Researcher: The target is mesenchymal stem cell protein DSCD75, from bacteria.

Target sequence: MNLYIRLLVLLIRGLFFKPRITDMMAVQSLRFNVLPNDLDSNMHMNNGRYLTIMDLGRFDLILRNGLLRAMIKRKAIPVLASVSTRYRISLAPFEPYRLETRVICWDPKWVYMEQRFVITKGKKAGAVAAIALVKGGFYDQVAKRTVPTEELLGIIGMKFKSPPMPDHVRGWVEAEDALRSVTAE

Starting minibinder: SHHEEARREAAAFFLFLSRVLMGIYKYLKRLADENGASDEMRDRIQRIKEVADYSYLLKELLQ

Computed backbone of the complex, before any changes:
């Protein structure tokens, strides 16, 4: 129930009020409050809830950057290959925060994103409560493969090279590759 | 099961969303065609249809 309501609010704001994204690298924000349904038994935001809120931030990008038409044509769905979340400050009941989402860089197959939960009011205003690295893409159900990132850039009319992969992202990607090889896929 | 119930609830939600948004789209499209609309407004109207179409796709994938 809570997730559907937040999705509807996101759609209303994105469809009727927010502009189309023109700078793919710019930070995009969504504002929230911690609600009773977000809490764990310790009365702080449940760690799993961070993941579902981050999904909304990435959907806001898709809604506003022009990819949605292409996803319909390909019957494509978002694919989340990996997420690494560092929790720094617990979010208390009713605490106002924003979710910041930005594209960091990409390779031929994956887009790498950073997402931040930032407290917006009180003494801790501006503090980063949690930060995540996200490795994602889109699965094309017609072609039966992940959509190449070059094609994604073409769809949204953006033609520039990926920024260099920062060292902390590279280290994380290397650890992810090592983890993948443990399952021998 | 919990997974089957959740899947049916999500499918019902996306079907409902698709129908509502398509209705809004058709109404606003007609007004824009009859009265004129800025490029920005026509883009927003078209995005409503895109969300409606994708909601329907998600409903189909859940079933």
């Amino acid at each position: 129930m809570n997730l559907y309501i937040r999705l509807l609010v996101l759609l209303i704001r994105g469809l009727f009020f927010k502009p189309r994204i023109t700078d793919m690298m710019a930070v995009q924000s969504l504002r929230f409050n911690v609600l009773p349904n977000d809490l764990d038994s310790n009365m702080h935001m449940n760690n799993g809830r961070y993941l579902t809120i981050m999904d909304l931030g990435r959907f806001d990008l898709i809604l506003r950057n022009g990819l949605l038409r292409a996803m319909i044509k390909r019957k494509a769905i978002p694919v989340l290959a990996s997420v690494s979340t560092r929790y720094r400050i617990s979010l208390a009941p009713f605490e106002p925060y924003r979710l910041e989402t930005r594209v960091i860089c990409w390779d031929p197959k994956w887009v790498y994103m950073e997402q931040r939960f930032v407290i917006t009011k009180g003494k801790k205003a501006g503090a980063v409560a949690a930060i995540a690295l996200v490795k994602g893409g889109f699965y094309d159900q017609v072609a039966k493969r992940t959509v190449p990132t070059e094609e994604l850039l073409g769809i949204i009319g953006m033609k520039f090279k990926s920024p260099p992969m920062p060292d902390h992202v590279r280290g994380w990607v290397e650890a992810e590759d090592a983890l993948r090889s443990v399952t021998a896929e | 099961s919990h997974h089957e119930e959740a899947r049916r609830e999500a499918a019902a939600f996306f079907l409902f969303l698709s129908r509502v948004l398509m209705g809004i789209y058709k109404y606003l499209k007609r007004l824009a065609d009859e009265n004129g609309a800025s490029d920005e407004m026509r883009d927003r109207i078209q995005r409503i249809k895109e969300v409606a179409d994708y909601s329907y796709l998600l409903k189909e994938l859940l079933q």

Modeller: Every structure and binding outcome here is a model's prediction, with nothing measured.

Researcher: The first step is Leu61→Met, in the binder's second helix. Is binding better or not?

Modeller: It's predicted to be worse. Leu61 only grazes the target's Ile77 and Gln141, while methionine rests against both. Elsewhere, binder Tyr54 gains contact with target Phe59 but loses its hydrogen bond to the Ala76 backbone, which may outweigh the added packing. The starting design remains the incumbent.

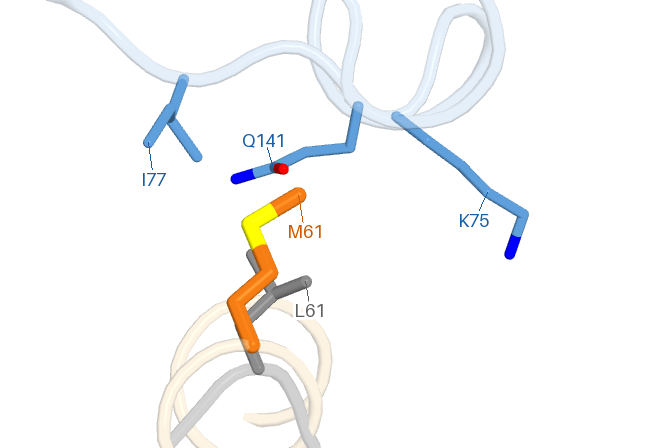
Leu61→Met, with the old side chain gray, the new one orange, and target Lys75, Ile77 and Gln141 blue. Throughout, dashed lines are the polar contacts of just the one model drawn; a bond that most other predictions lack is treated as absent in the text.

Researcher: Is binding lost with Gln46→Lys, in the same helix?

Modeller: Yes, predicted binding declines, so glutamine stays. It brushes the target's Arg69, whereas lysine finds no steady partner. A positive charge near that arginine may be unwelcome.

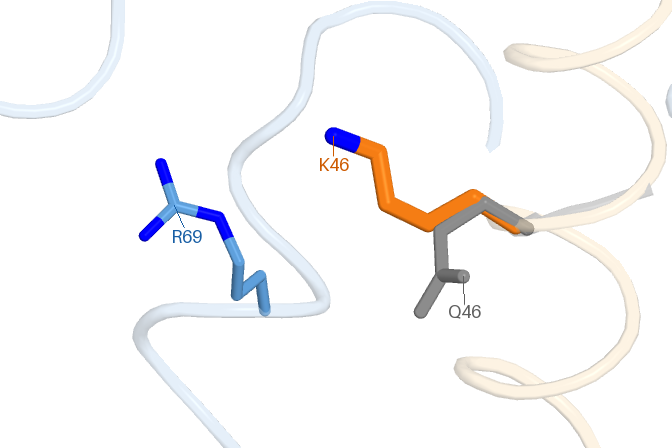
Gln46→Lys beside target Arg69.

Researcher: What's the binding outcome of Arg44→Gln?

Modeller: A predicted reduction. From the second helix, Arg44 hydrogen-bonds to the target backbone at Leu15 and Lys18. With glutamine, the binder can't be placed reliably. The shorter side chain may fail to reach those backbone atoms, and arginine is retained.

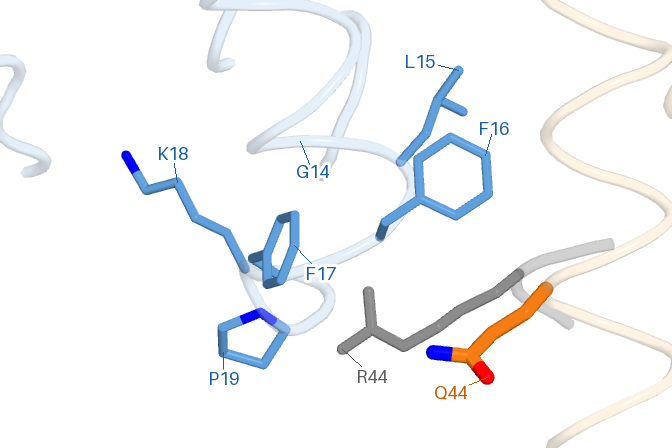
Arg44→Gln with the target stretch from Gly14 to Pro19.

Researcher: Give a verdict on Glu50→Phe: tighter, looser or the same?

Modeller: Far looser, in the prediction, so it's dropped. Glu50, midway along the second helix, lies against target Arg69 and forms a salt bridge with it. Phenylalanine removes the charge and adds a rigid ring, but the resulting pose is too uncertain to show which matters.

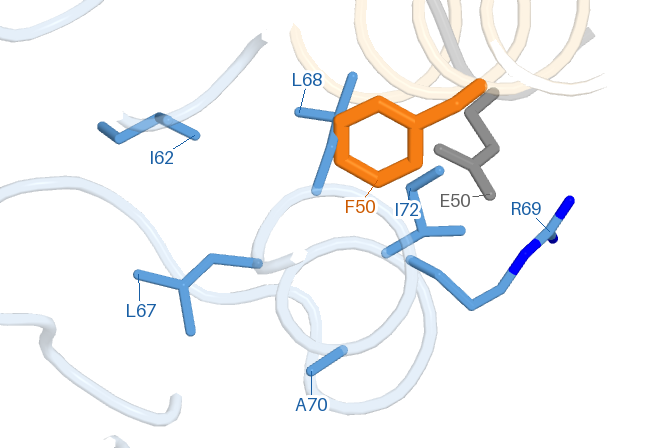
Glu50→Phe, overlaid on the earlier design's pose, near target Leu68, Arg69 and Ile72.

Researcher: True or false: Ala10→Met + Val51→Ile would cost some binding.

Modeller: True, a large loss is predicted, and the pair is discarded. Ala10, in the first helix, skims target Tyr4, while Val51, in the second, sits among the target's Leu11, Leu15 and Leu68. Both mutations add bulk, so crowding is possible, but there is no dependable pose and neither can be blamed alone.

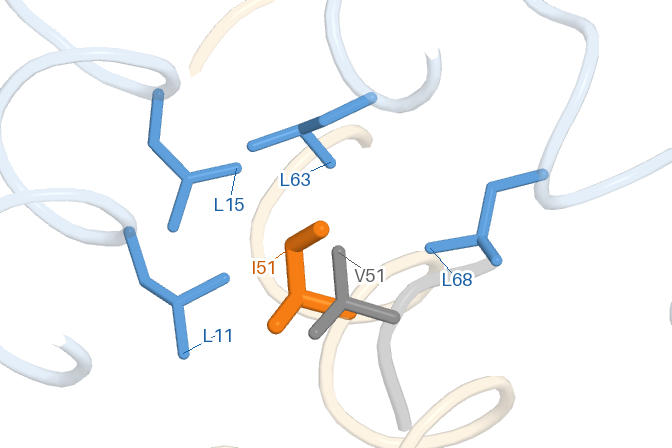
Val51→Ile among target Leu11, Leu15, Leu63 and Leu68.

Researcher: If the incumbent acquires Tyr54→His, which way does binding move?

Modeller: Sharply downward, the model suggests. Tyr54 lays its ring against target Leu68, Met71 and Ile72 and hydrogen-bonds to the Ala76 backbone. Histidine is shorter and more polar, so it may do both jobs poorly, though its placement is unresolved. Tyrosine stays.

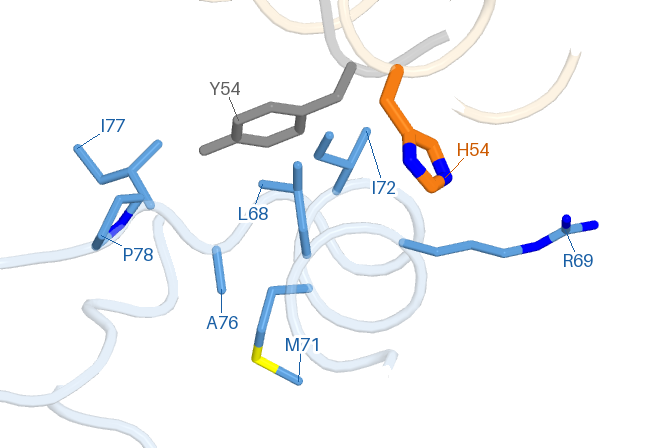
Tyr54→His with target Leu68, Met71, Ile72 and Ala76.

Researcher: Is binding better after Asp53→Tyr?

Modeller: No, it's computed to be worse, so aspartate remains. Asp53 rests against target Ile72. An aromatic ring might seem a better partner for isoleucine, but the variant has no trustworthy pose, and the contacts don't explain the loss.

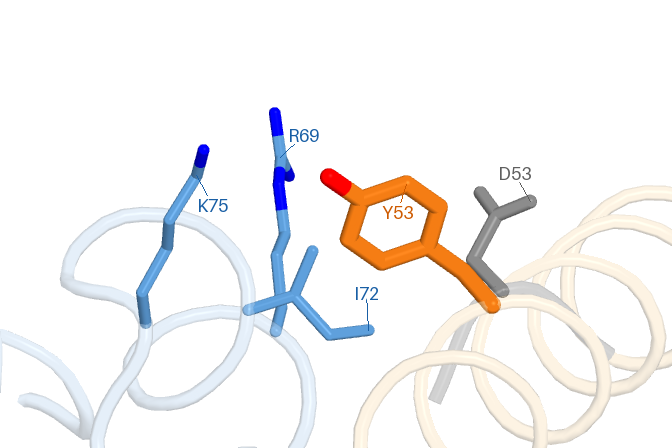
Asp53→Tyr near target Arg69, Ile72 and Lys75.

Researcher: Is binding lost with Arg47→Tyr?

Modeller: No, a gain is predicted, and this becomes the incumbent. Arg47, in the second helix, hydrogen-bonds to the target's Gly14 backbone but sits near its positively charged Arg20. Tyrosine instead packs against target Leu15, Leu63 and Arg69 and hydrogen-bonds to the Leu63 backbone. Trading repulsion for packing probably helps. Binder Ile24 and Leu28 also reach target Phe16, although some packing against target Leu8 and Leu15 disappears and binder Arg44 now lies close to Arg20.

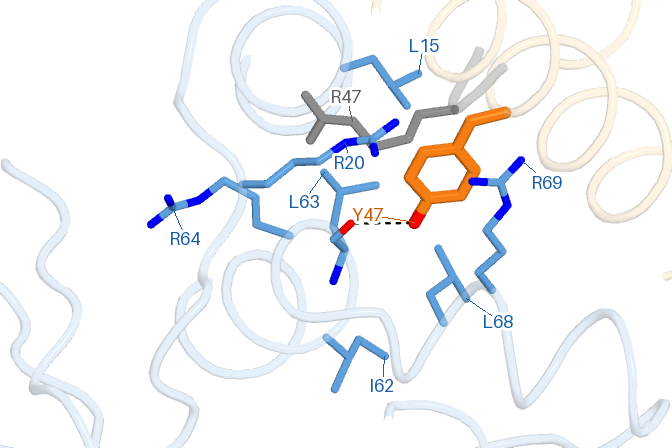
Arg47→Tyr with target Leu15, Arg20, Leu63 and Arg69.

Researcher: What's the outcome of the next step, Tyr54→Met?

Modeller: A reduction in modelled binding, so it isn't kept. Methionine still touches target Leu68 and Ile72 but can't make the hydrogen bond to Ala76. Binder Leu28 also loses target Phe16, and binder Arg44 its bond to the Leu15 backbone. Together with histidine, this suggests the site favors a long aromatic side chain with a hydrogen-bonding tip.

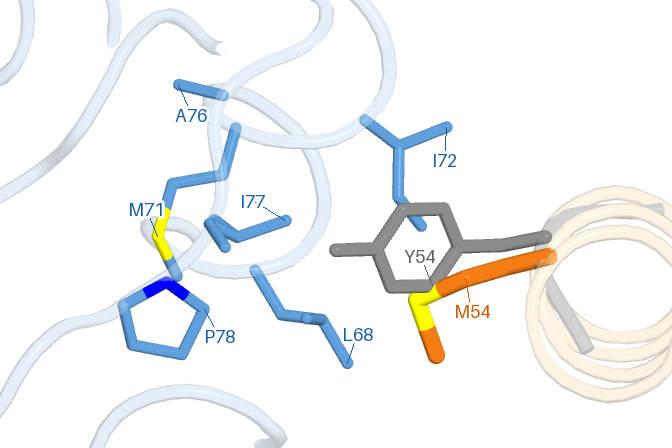
Tyr54→Met beside target Leu68, Ile72 and Ala76.

Researcher: Tighter, looser or the same with Glu40→Trp + Glu50→Lys?

Modeller: Much looser, by prediction, and both glutamates stay. Glu40 has no stable target contact, while Glu50 pairs with target Arg69. Either the bulky tryptophan or the charge reversal could hurt, but they arrive together and leave no reliable pose to interpret.

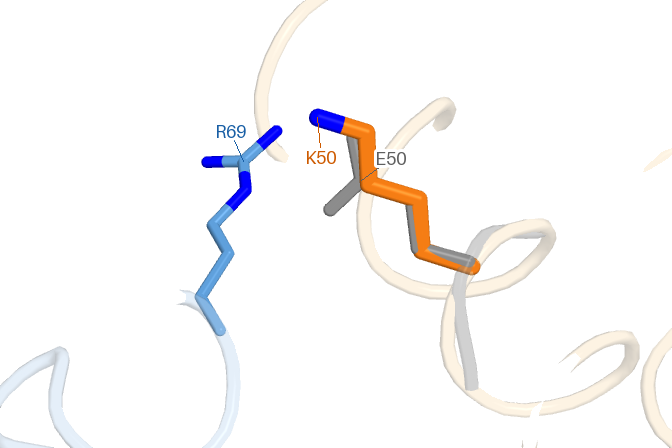
Glu50→Lys, superimposed on the earlier design's pose, beside target Arg69.

Researcher: True or false: Val51→Ile + Leu57→Trp would cost some binding.

Modeller: False; predicted binding improves, and both join the incumbent. In the preceding design, Val51 makes only glancing contacts and Leu57 no steady ones. Ile51 now settles against target Leu11 and Leu68, and Trp57 against target Lys75 and Ile77, so the larger side chains plausibly close gaps. Packing by the first helix also rearranges. Neither mutation earns sole credit, but Ile51 is evidently acceptable here, despite the earlier loss alongside Ala10→Met.

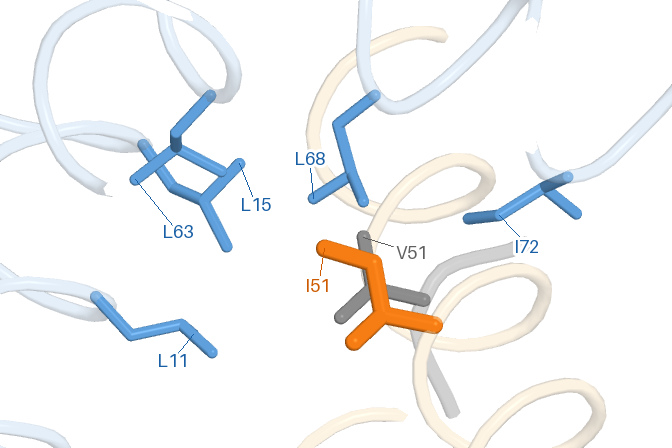
Val51→Ile with target Leu11, Leu15, Leu68 and Ile72.

Researcher: Suppose the incumbent acquires Arg44→Val + Tyr47→Ile. Where does binding go?

Modeller: Steeply downward in the model, so neither is adopted. Val44 keeps contact with target Phe16 but loses the hydrogen bond to the Leu15 backbone. Ile47 keeps target Leu15 and Arg69 but loses both packing and hydrogen bonding to Leu63. Short, branched side chains seem poor substitutes, though their separate costs are unknown.

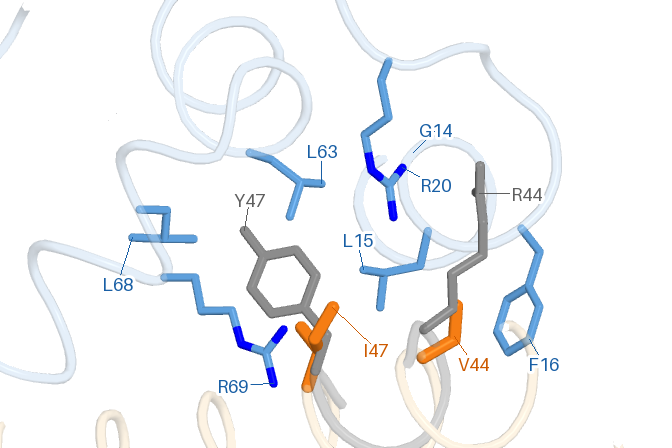
Arg44→Val + Tyr47→Ile with target Leu15, Phe16, Leu63 and Arg69.

Researcher: Is binding better after Glu40→Asp, early in the second helix?

Modeller: Not better; it's predicted to be about unchanged. Unlike glutamate, aspartate engages target Arg20 through a salt bridge and a backbone hydrogen bond. However, binder Val20 and Ile48 lose their packing against target Leu8 and Leu15, respectively, perhaps cancelling the benefit. The incumbent stands.

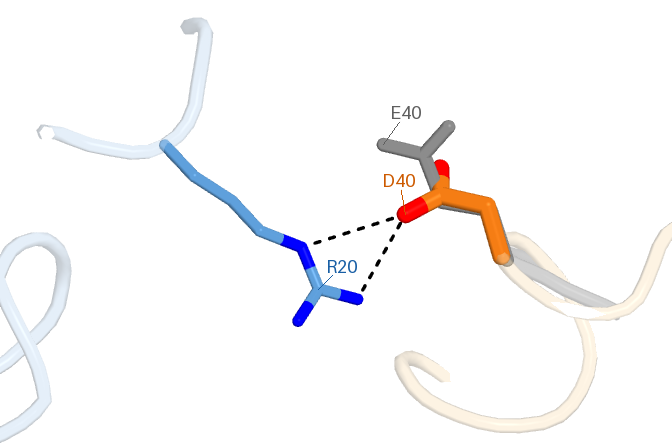
Glu40→Asp beside target Arg20.

Researcher: Is binding lost with Ile48→Ala?

Modeller: No, it's expected to improve, and alanine is carried forward. Ile48 presses against target Leu15 and Phe16, which alanine hardly reaches. Yet binder Leu17 regains target Leu11, binder Ile24 regains Phe16, and binder Arg44 bonds to the target's Lys18 backbone, while binder Val20 and Met41 lose contacts. The smaller side chain may let its neighbors seat better.

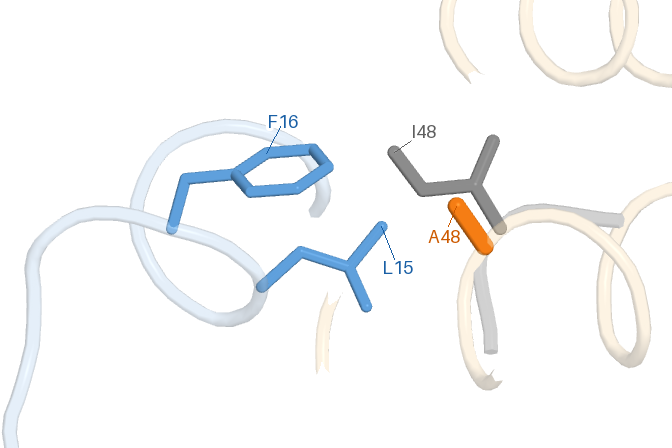
Ile48→Ala with target Leu15 and Phe16.

Researcher: What's the binding outcome of Tyr47→Phe?

Modeller: No meaningful shift is predicted, so tyrosine stays. Phenylalanine gives up the hydrogen bond to target Leu63 but still packs against Leu15, Leu63 and Arg69, and adds Leu68. That suggests the ring matters more than the hydroxyl here.

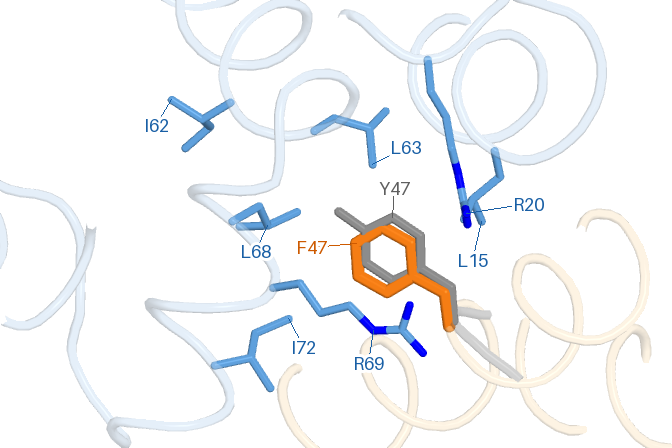
Tyr47→Phe among target Leu15, Leu63, Leu68 and Arg69.

Researcher: Your verdict on Glu50→Arg: tighter, looser or the same?

Modeller: About the same, as modelled, and the incumbent keeps glutamate. Arginine replaces the salt bridge to target Arg69 with a like-charge encounter, but it also leans on target Ile72, which may compensate. Binder Arg44 loses its packing against target Arg20. The bridge therefore looks dispensable, and its loss alone is unlikely to explain the earlier steps involving position 50.

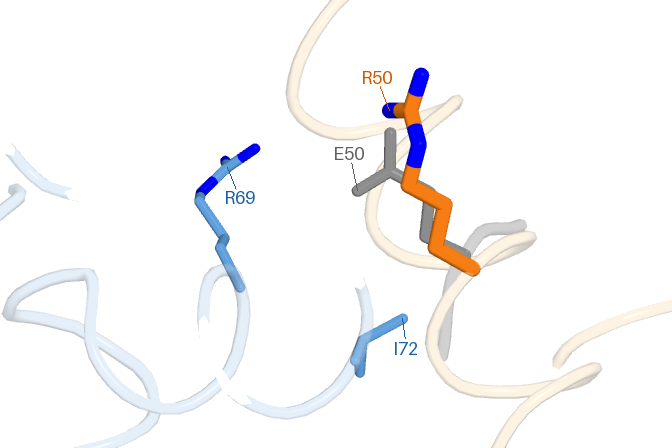
Glu50→Arg near target Arg69 and Ile72.

Researcher: Which design is best overall?

Modeller: The one carrying Arg47→Tyr + Ile48→Ala + Val51→Ile + Leu57→Trp. It's predicted to bind far better than the start, with a confidently modelled interface.

Final sequence: SHHEEARREAAAFFLFLSRVLMGIYKYLKRLADENGASDEMRDRIQYAKEIADYSYWLKELLQ

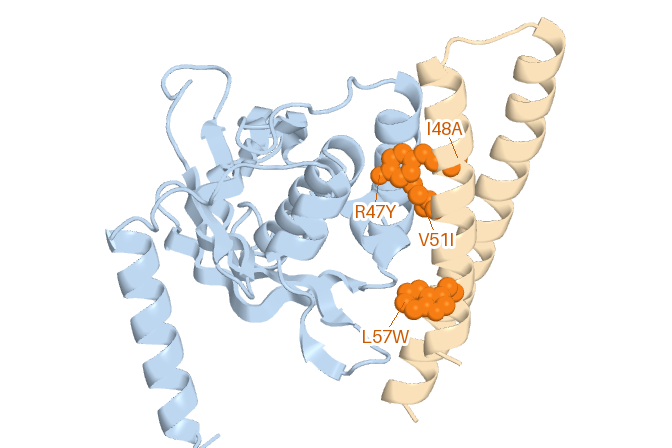
The final complex, with the target pale blue, the binder pale orange, and side chains that differ from the start as orange spheres.

Researcher: What does this target want from a binder?

Modeller: The predictions favor hydrophobic packing supported by hydrogen bonds to the target's backbone. On the binder's second helix, that means arginine at 44 to reach the backbone around target Leu15 and Lys18, an aromatic ring at 47 against Leu15, Leu63 and Arg69, and tyrosine at 54 to cover Ile72 and bond to Ala76. They also favor a small residue at 48 and, as a pair, isoleucine at 51 with tryptophan at 57. On the first helix, nonpolar Phe13, Leu17, Leu21, Ile24 and Leu28 cover target Tyr4, Leu7, Leu11 and Phe16, though no step tests them directly.

The predictions disfavor shortening binder Arg44, replacing Tyr54 with histidine or methionine, and introducing Lys46, Phe50, Tyr53 or Met61. Glutamate and arginine both suit position 50. An added salt bridge or a closer local contact need not improve predicted binding, so each is best weighed against what shifts elsewhere in the interface.